# Changing an antibody Fv against a protein adenylyltransferase

Target, a protein adenylyltransferase or one domain of it: MPGLRHLLQEKREDILRIASRYGAGNVRVFGSVQRGEDTEGSDVDLLVDFEQGRSLLDQVGLIQDLEDLLGCRVDVITEAGLHWYIRDRVRKEAKAL

Starting Fv, numbered sequentially along each chain: VH: QVQLQQSGAELAKPGASVNLSCKASGYTSDLGKFHWVKQRPGQGLEWIGYIRRVSEFTSYNQQFKDKATLTADKSSSTAYMQLSRLTYEDSSVYYCARSERTYYNDYYGMDVWGTGTTVTVSS VL: DVLMTQIPLSLPVSLGDQASISCRSSQNLSKSFRKNQLEWYLQKPGQSPKLLIYKVSNRASGVPDRFSGSGSGTDFTLKISRVEAEDLGVYYCFQSTQPPYTFGSGTKLEIK

All structures and effects on binding described here are computed, not measured.

## Step 1: heavy-chain N105Q

Heavy-chain Asn105, in CDR-H3, only grazes target Gln64. Lengthening it to glutamine is predicted to be harmless but no help, and the starting design remains the current lead. Gln105 finds no lasting partner, which suggests that this position contributes little.

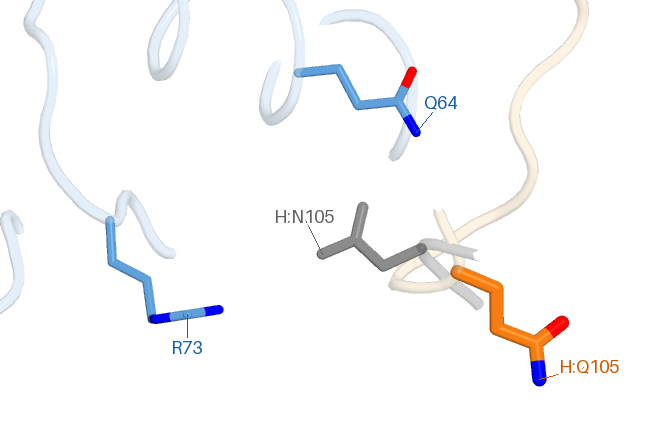
Heavy-chain N105Q is shown with target Gln64 and Arg73, with the old side chain gray, the new one orange and target residues blue. Dashes in these pictures mark polar contacts in a single prediction; the description keeps to bonds found in a majority of the models.

## Step 2: light-chain R34N

Light-chain Arg34, in CDR-L1, forms salt bridges with Glu67 and Asp68 on a target helix. Substituting asparagine is predicted to impair binding and is not kept. The variant cannot be placed reliably on the target. A short, neutral amide probably lacks the reach and charge to engage these carboxylates.

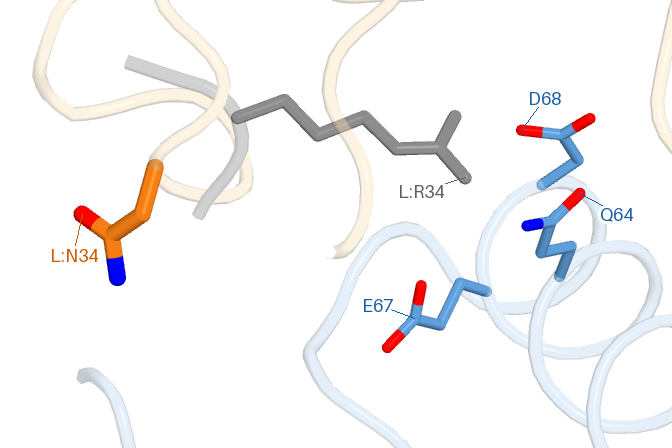
Light-chain R34N, laid onto the earlier design's pose, is shown with target Gln64, Glu67 and Asp68.

## Step 3: heavy-chain T102S and light-chain F33Y

Heavy-chain Thr102, in CDR-H3, hydrogen-bonds through its backbone to target Gln64. Light-chain Phe33, in CDR-L1, lies against target Glu67 and the loop residues Gly71, Cys72 and Arg73, with a backbone hydrogen bond to Arg73.

Together the changes leave predicted binding about the same, and neither is adopted. Ser102 retains the backbone bond, which needs no particular side chain. Tyr33 covers the same patch, although the bond to Arg73 and the salt bridge from light-chain Arg34 to target Glu67 disappear.

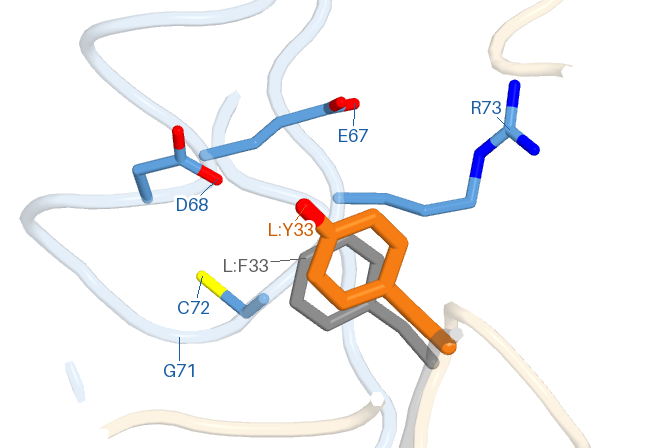
Light-chain F33Y is shown with target Glu67, Asp68, Gly71, Cys72 and Arg73.

## Step 4: heavy-chain Y103S and light-chain F33L

Heavy-chain Tyr103, in CDR-H3, rests on target Val60, while light-chain Phe33 covers the loop around target Arg73. This pair is predicted to be neutral, so the current lead stands.

Ser103 loses touch with the target, but Leu33 still meets target Glu67, Cys72 and Arg73. New hydrogen bonds from heavy-chain Tyr107 and light-chain Arg34 to target Gln64 may offset the lost packing.

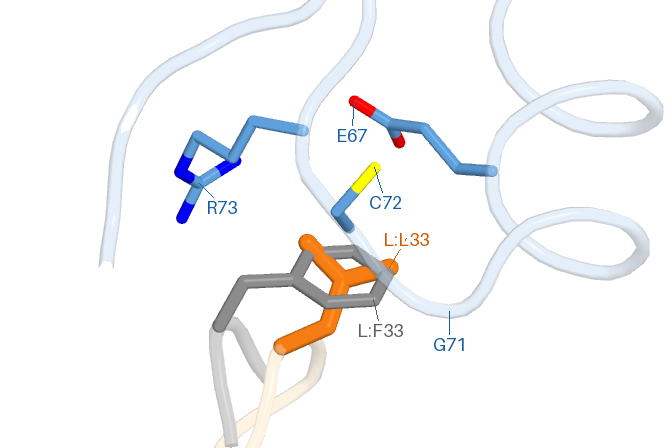
Light-chain F33L is shown with target Glu67, Gly71, Cys72 and Arg73.

## Step 5: heavy-chain R101Y and light-chain F33D

Heavy-chain Arg101, in CDR-H3, packs against target Gln64, and light-chain Phe33 against target Glu67 and the adjoining loop. The result is a large predicted loss, and both changes are discarded.

No dependable complex emerges. Asp33 would remove hydrophobic surface and put a negative charge near target Glu67, but its effect cannot be separated from that of Tyr101.

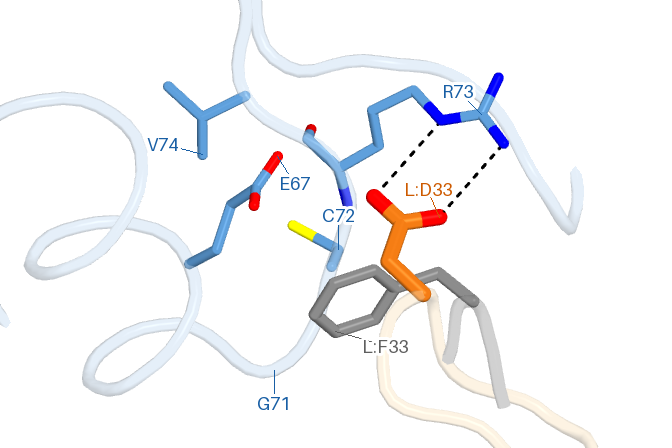
Light-chain F33D is shown with target Glu67, Gly71, Cys72, Arg73 and Val74.

## Step 6: heavy-chain Y50F

Heavy-chain Tyr50, in CDR-H2, hydrogen-bonds to target Asp68. Removing its hydroxyl is predicted to improve binding, and this variant becomes the current lead.

Phe50 packs against Asp68, while heavy-chain Glu56 gains a salt bridge to target Arg21. Since heavy-chain Lys33 and Arg52 and light-chain Arg34 already pair with Asp68, another polar partner may not repay the cost of shedding its water.

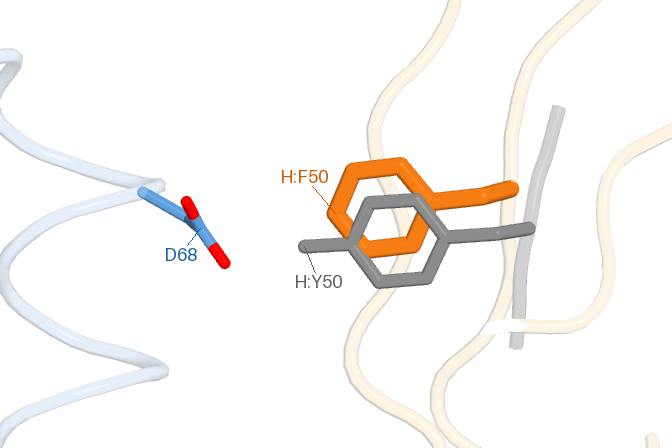
Heavy-chain Y50F is shown with target Asp68.

## Step 7: heavy-chain V54L/R101F

Heavy-chain Val54, in CDR-H2, has no persistent target contact, and heavy-chain Arg101 lies against target Gln64. The two changes are expected to help, and both enter the current lead.

Leu54 also stays clear of the target, whereas Phe101 spans target Gln64 and Val60, a helical turn apart. Covering the nonpolar valine is a plausible source of the gain, though neither change is tested alone.

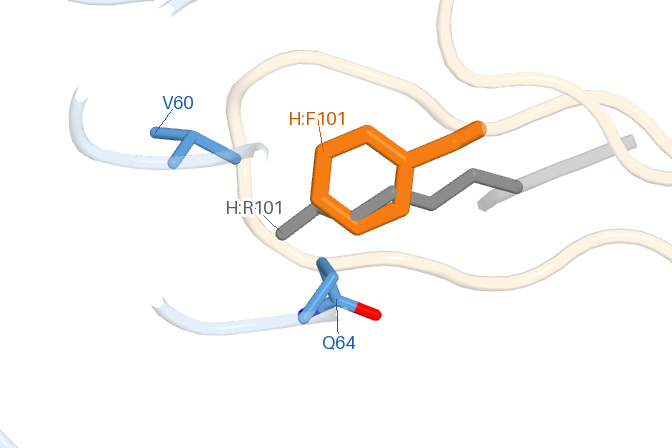
Heavy-chain R101F is shown with target Val60 and Gln64.

## Step 8: light-chain F33K

Light-chain Phe33 still sits against target Glu67, Gly71, Cys72 and Arg73. Lysine here is predicted to weaken binding sharply and is rejected.

Lys33 touches only Arg73, which carries the same charge. Given that tyrosine and leucine are tolerated in their paired changes, this patch seems to prefer a bulky, uncharged side chain.

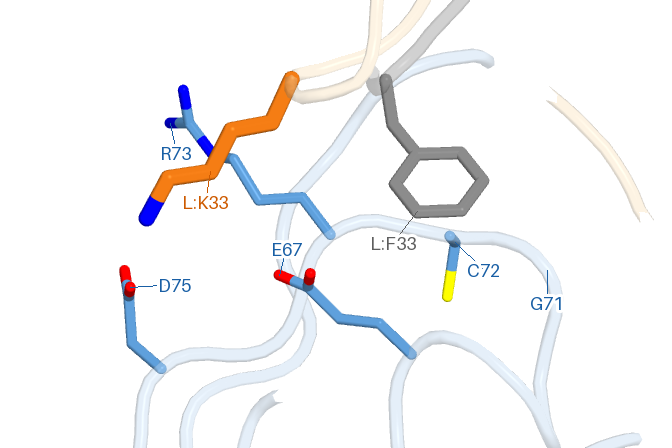
Light-chain F33K is shown with target Glu67, Gly71, Cys72, Arg73 and Asp75.

## Step 9: heavy-chain L31R/F101L

Heavy-chain Leu31, in CDR-H1, contacts target Val60 and Gly61, and heavy-chain Phe101 contacts target Val60 and Gln64. Changing both is expected to hurt, so the current lead is retained.

Arg31 and Leu101 each pack against Gln64 and leave Val60. Losing this hydrophobic cover probably accounts for the decline, but either change could be responsible.

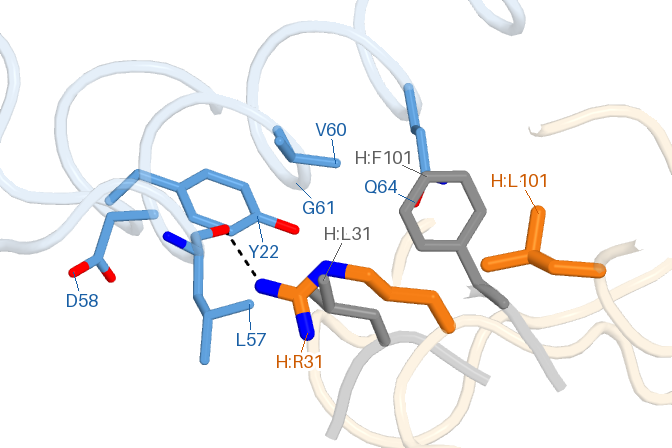
Heavy-chain L31R/F101L is shown with target Tyr22, Leu57, Asp58, Val60, Gly61 and Gln64.

## Step 10: heavy-chain S55T/F57W

In CDR-H2, heavy-chain Ser55 hydrogen-bonds to target Asp65, makes a backbone hydrogen bond with Arg21 and touches Tyr22. Heavy-chain Phe57 nestles against target Ile18, Asp65, Asp68 and Leu69.

Enlarging both is predicted to be very harmful, and the pair is dropped. The pose becomes uncertain. This site between target helices may have no room for the added methyl group, the larger ring or both.

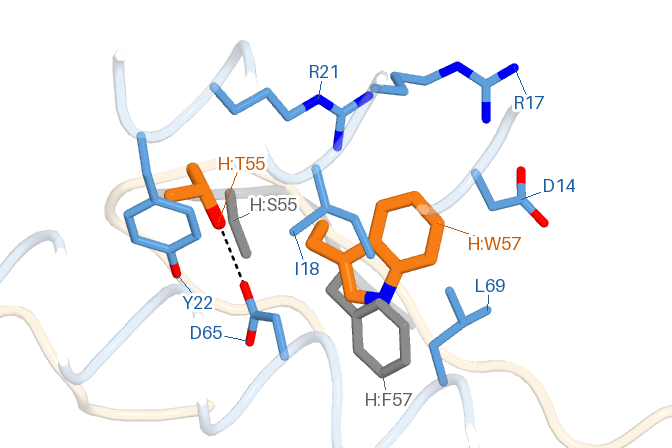
Heavy-chain S55T/F57W is shown with target Asp14, Arg17, Ile18, Arg21, Tyr22, Asp65 and Leu69.

## Step 11: heavy-chain F50T

Heavy-chain Phe50 leans on target Asp68. Threonine brings a predicted loss, so phenylalanine stays.

Thr50 makes no stable target contact, and heavy-chain Phe101 leaves target Val60, although light-chain Tyr101 gains a hydrogen bond to Asp68. The ring at position 50 may both fill space and support neighboring loops.

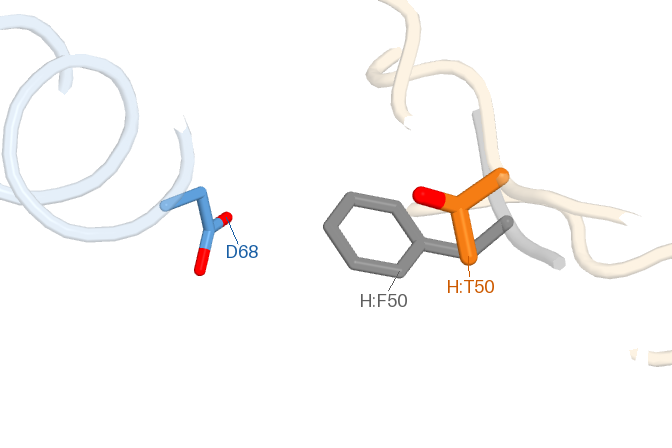
Heavy-chain F50T is shown with target Asp68.

## Step 12: heavy-chain R52G and light-chain R34Y

Heavy-chain Arg52, in CDR-H2, packs against target Gln64 and Asp65 and forms salt bridges with Asp65 and Asp68. Light-chain Arg34 pairs with target Glu67 and Asp68 and hydrogen-bonds to the backbone of Gln64.

Replacing both is predicted to impair binding severely, and the current lead is unchanged. There is no trustworthy pose to inspect. The variant gives up side-chain bulk at one position and positive charge at both, and this step cannot show which matters.

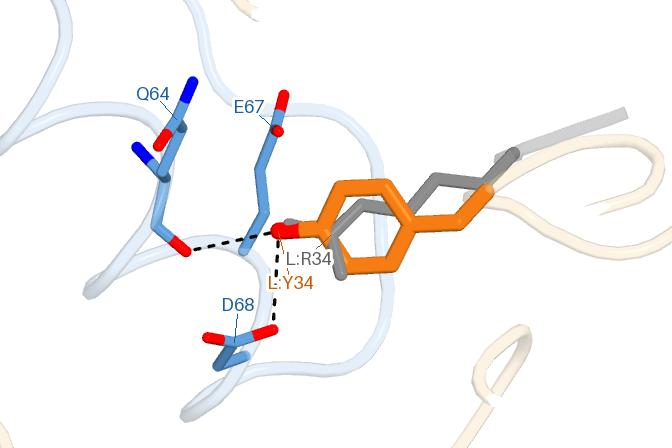
Light-chain R34Y is shown with target Gln64, Glu67 and Asp68.

## Step 13: heavy-chain F50Y

Heavy-chain Phe50 packs against target Asp68, and this change restores the original hydroxyl. It is predicted to weaken binding and is not carried forward.

Tyr50 regains its hydrogen bond to Asp68, but heavy-chain Arg52 loses its salt bridge to that residue. Polar groups may be competing for the carboxylate. As in step 6, the predictions prefer the plain ring.

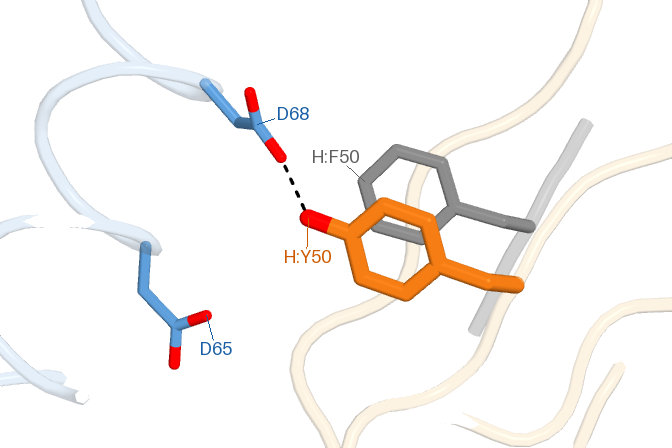
Heavy-chain F50Y is shown with target Asp65 and Asp68.

## Step 14: heavy-chain R52F

Heavy-chain Arg52 lies along target Gln64 and Asp65, with salt bridges to Asp65 and Asp68. Phenylalanine is predicted to strengthen binding and joins the current lead.

Phe52 packs against target Gly61, Gln64 and Asp65. Heavy-chain Leu54 now reaches target Tyr22 and Leu57, and heavy-chain Lys33 hydrogen-bonds to Gln64. Glycine leaves room on a helix for a flat, nonpolar ring, and this fit apparently outweighs the lost salt bridges.

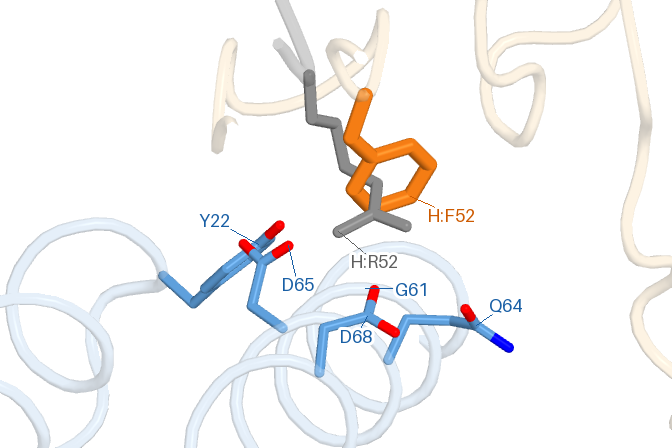
Heavy-chain R52F is shown with target Tyr22, Gly61, Gln64, Asp65 and Asp68.

## Step 15: heavy-chain F52Y

Heavy-chain Phe52 sits against target Gly61, Gln64 and Asp65. Adding a hydroxyl causes a large predicted loss, and Phe52 is kept.

The variant has no convincing placement. Flexible arginine is accommodated here, but a hydroxyl fixed on a rigid ring may clash with the helix or be buried without a partner.

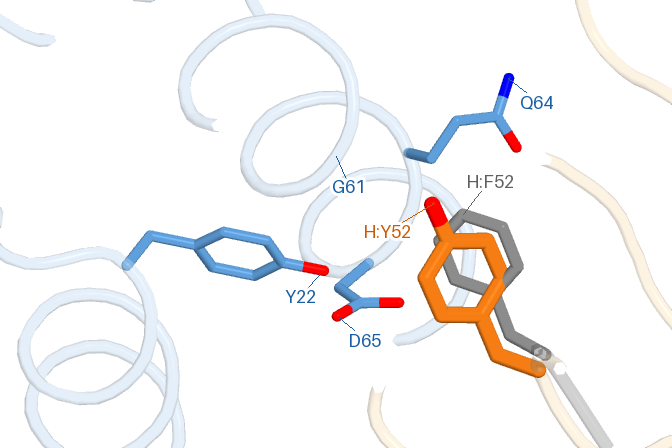
Heavy-chain F52Y, laid onto the earlier design's pose, is shown with target Tyr22, Gly61, Gln64 and Asp65.

## Step 16: light-chain R34Y

Light-chain Arg34 hydrogen-bonds to target Gln64 and forms salt bridges with Glu67 and Asp68. Tyrosine, now introduced alone, is expected to hurt greatly and is set aside.

Again no reliable pose results, so this change might by itself explain step 12. With both asparagine and tyrosine disfavored, the position appears to need a long, positively charged side chain.

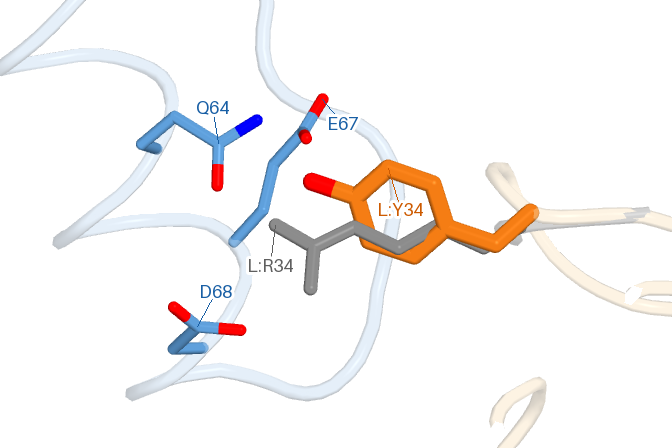
Light-chain R34Y, laid onto the earlier design's pose, is shown with target Gln64, Glu67 and Asp68.

## Step 17: heavy-chain D30L

Heavy-chain Asp30, in CDR-H1, touches target Leu57. Exchanging it for leucine is predicted to be strongly harmful, so aspartate remains.

Leu30 scarcely reaches Leu57. Heavy-chain Tyr103 loses its packing with target Leu56 and Leu57, and heavy-chain Lys33 its hydrogen bond to target Gln64. Asp30 may help shape its loop, though the contacts do not establish why the loss is so large.

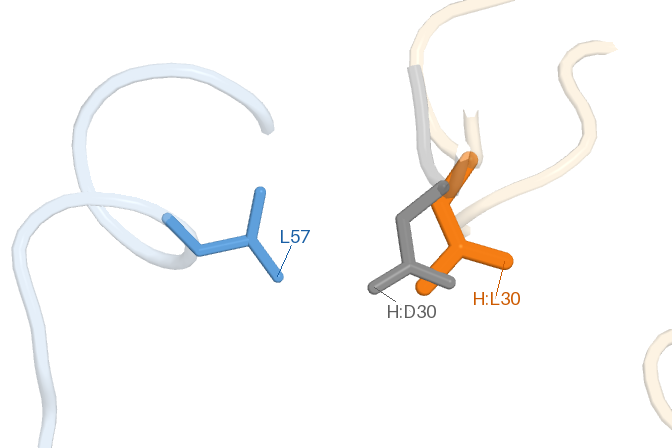
Heavy-chain D30L is shown with target Leu57.

## Step 18: heavy-chain K33R and light-chain V56A

Heavy-chain Lys33, in CDR-H1, hydrogen-bonds to target Gln64 and forms a salt bridge with Asp68. Light-chain Val56, in CDR-L2, has no regular target contact. The pair yields a predicted gain, and both changes are carried forward.

Arg33 keeps the same partners, and Ala56 stays off the target. Heavy-chain Phe101 trades packing on Gln64 for a backbone hydrogen bond, while heavy-chain Phe50 leaves Asp68 and Phe52 leaves target Gly61. Arginine's broad guanidinium group may bridge its partners better, but the contacts do not settle which change helps.

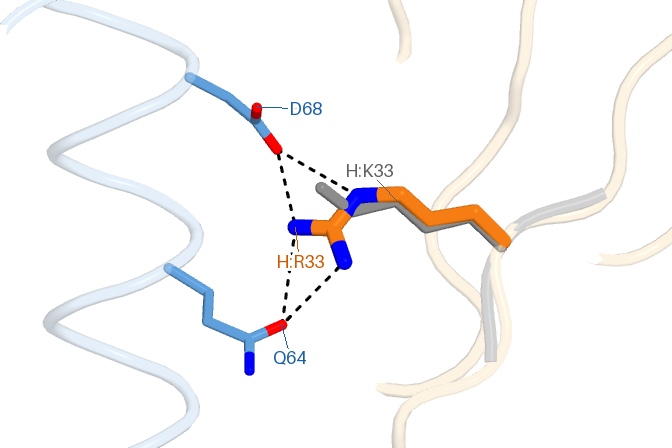
Heavy-chain K33R is shown with target Gln64 and Asp68.

## The resulting design

The best design carries heavy-chain K33R/Y50F/R52F/V54L/R101F and light-chain V56A. It is predicted to bind far better than the starting Fv, with a confidently modelled interface.

Final sequence: VH: QVQLQQSGAELAKPGASVNLSCKASGYTSDLGRFHWVKQRPGQGLEWIGFIFRLSEFTSYNQQFKDKATLTADKSSSTAYMQLSRLTYEDSSVYYCARSEFTYYNDYYGMDVWGTGTTVTVSS VL: DVLMTQIPLSLPVSLGDQASISCRSSQNLSKSFRKNQLEWYLQKPGQSPKLLIYKASNRASGVPDRFSGSGSGTDFTLKISRVEAEDLGVYYCFQSTQPPYTFGSGTKLEIK

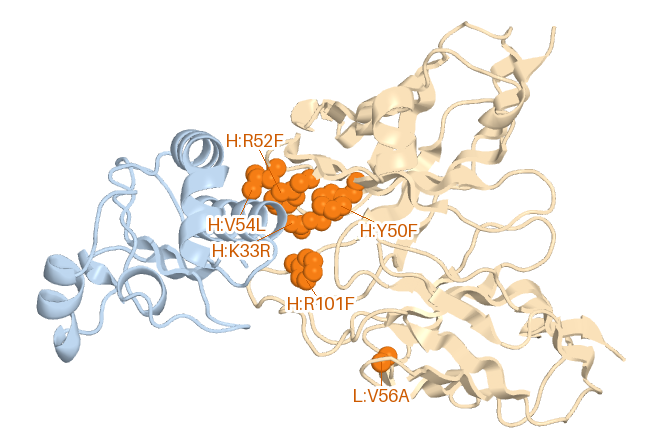
The whole final complex is shown with the target pale blue, the binder pale orange and side chains that differ from the start as orange spheres.

## What this target wants from a binder

The predictions favor a binder that follows the target helix from Leu56 to Leu69, matching each stretch with suitable chemistry. Target Leu56, Leu57 and Val60 take hydrophobic cover from heavy-chain Leu31, Leu54 and Tyr103, although Tyr103 appears replaceable in an early design. Around target Gln64 and Asp65, the favored combination is phenylalanine at heavy-chain 52, 57 and 101, with a small hydrogen-bonding serine at 55.

Near target Asp68, the predictions favor arginine at heavy-chain 33 and light-chain 34, alongside phenylalanine at heavy-chain 50. The target loop from Gly71 to Arg73 suits a bulky, uncharged residue at light-chain 33.

They disfavor tyrosine at heavy-chain 50 or 52, threonine at 50, leucine in place of heavy-chain Asp30, and enlarging heavy-chain 55 and 57 together. They also argue against a charge at light-chain 33, removing light-chain Arg34, and leaving the target's hydrophobic patch uncovered.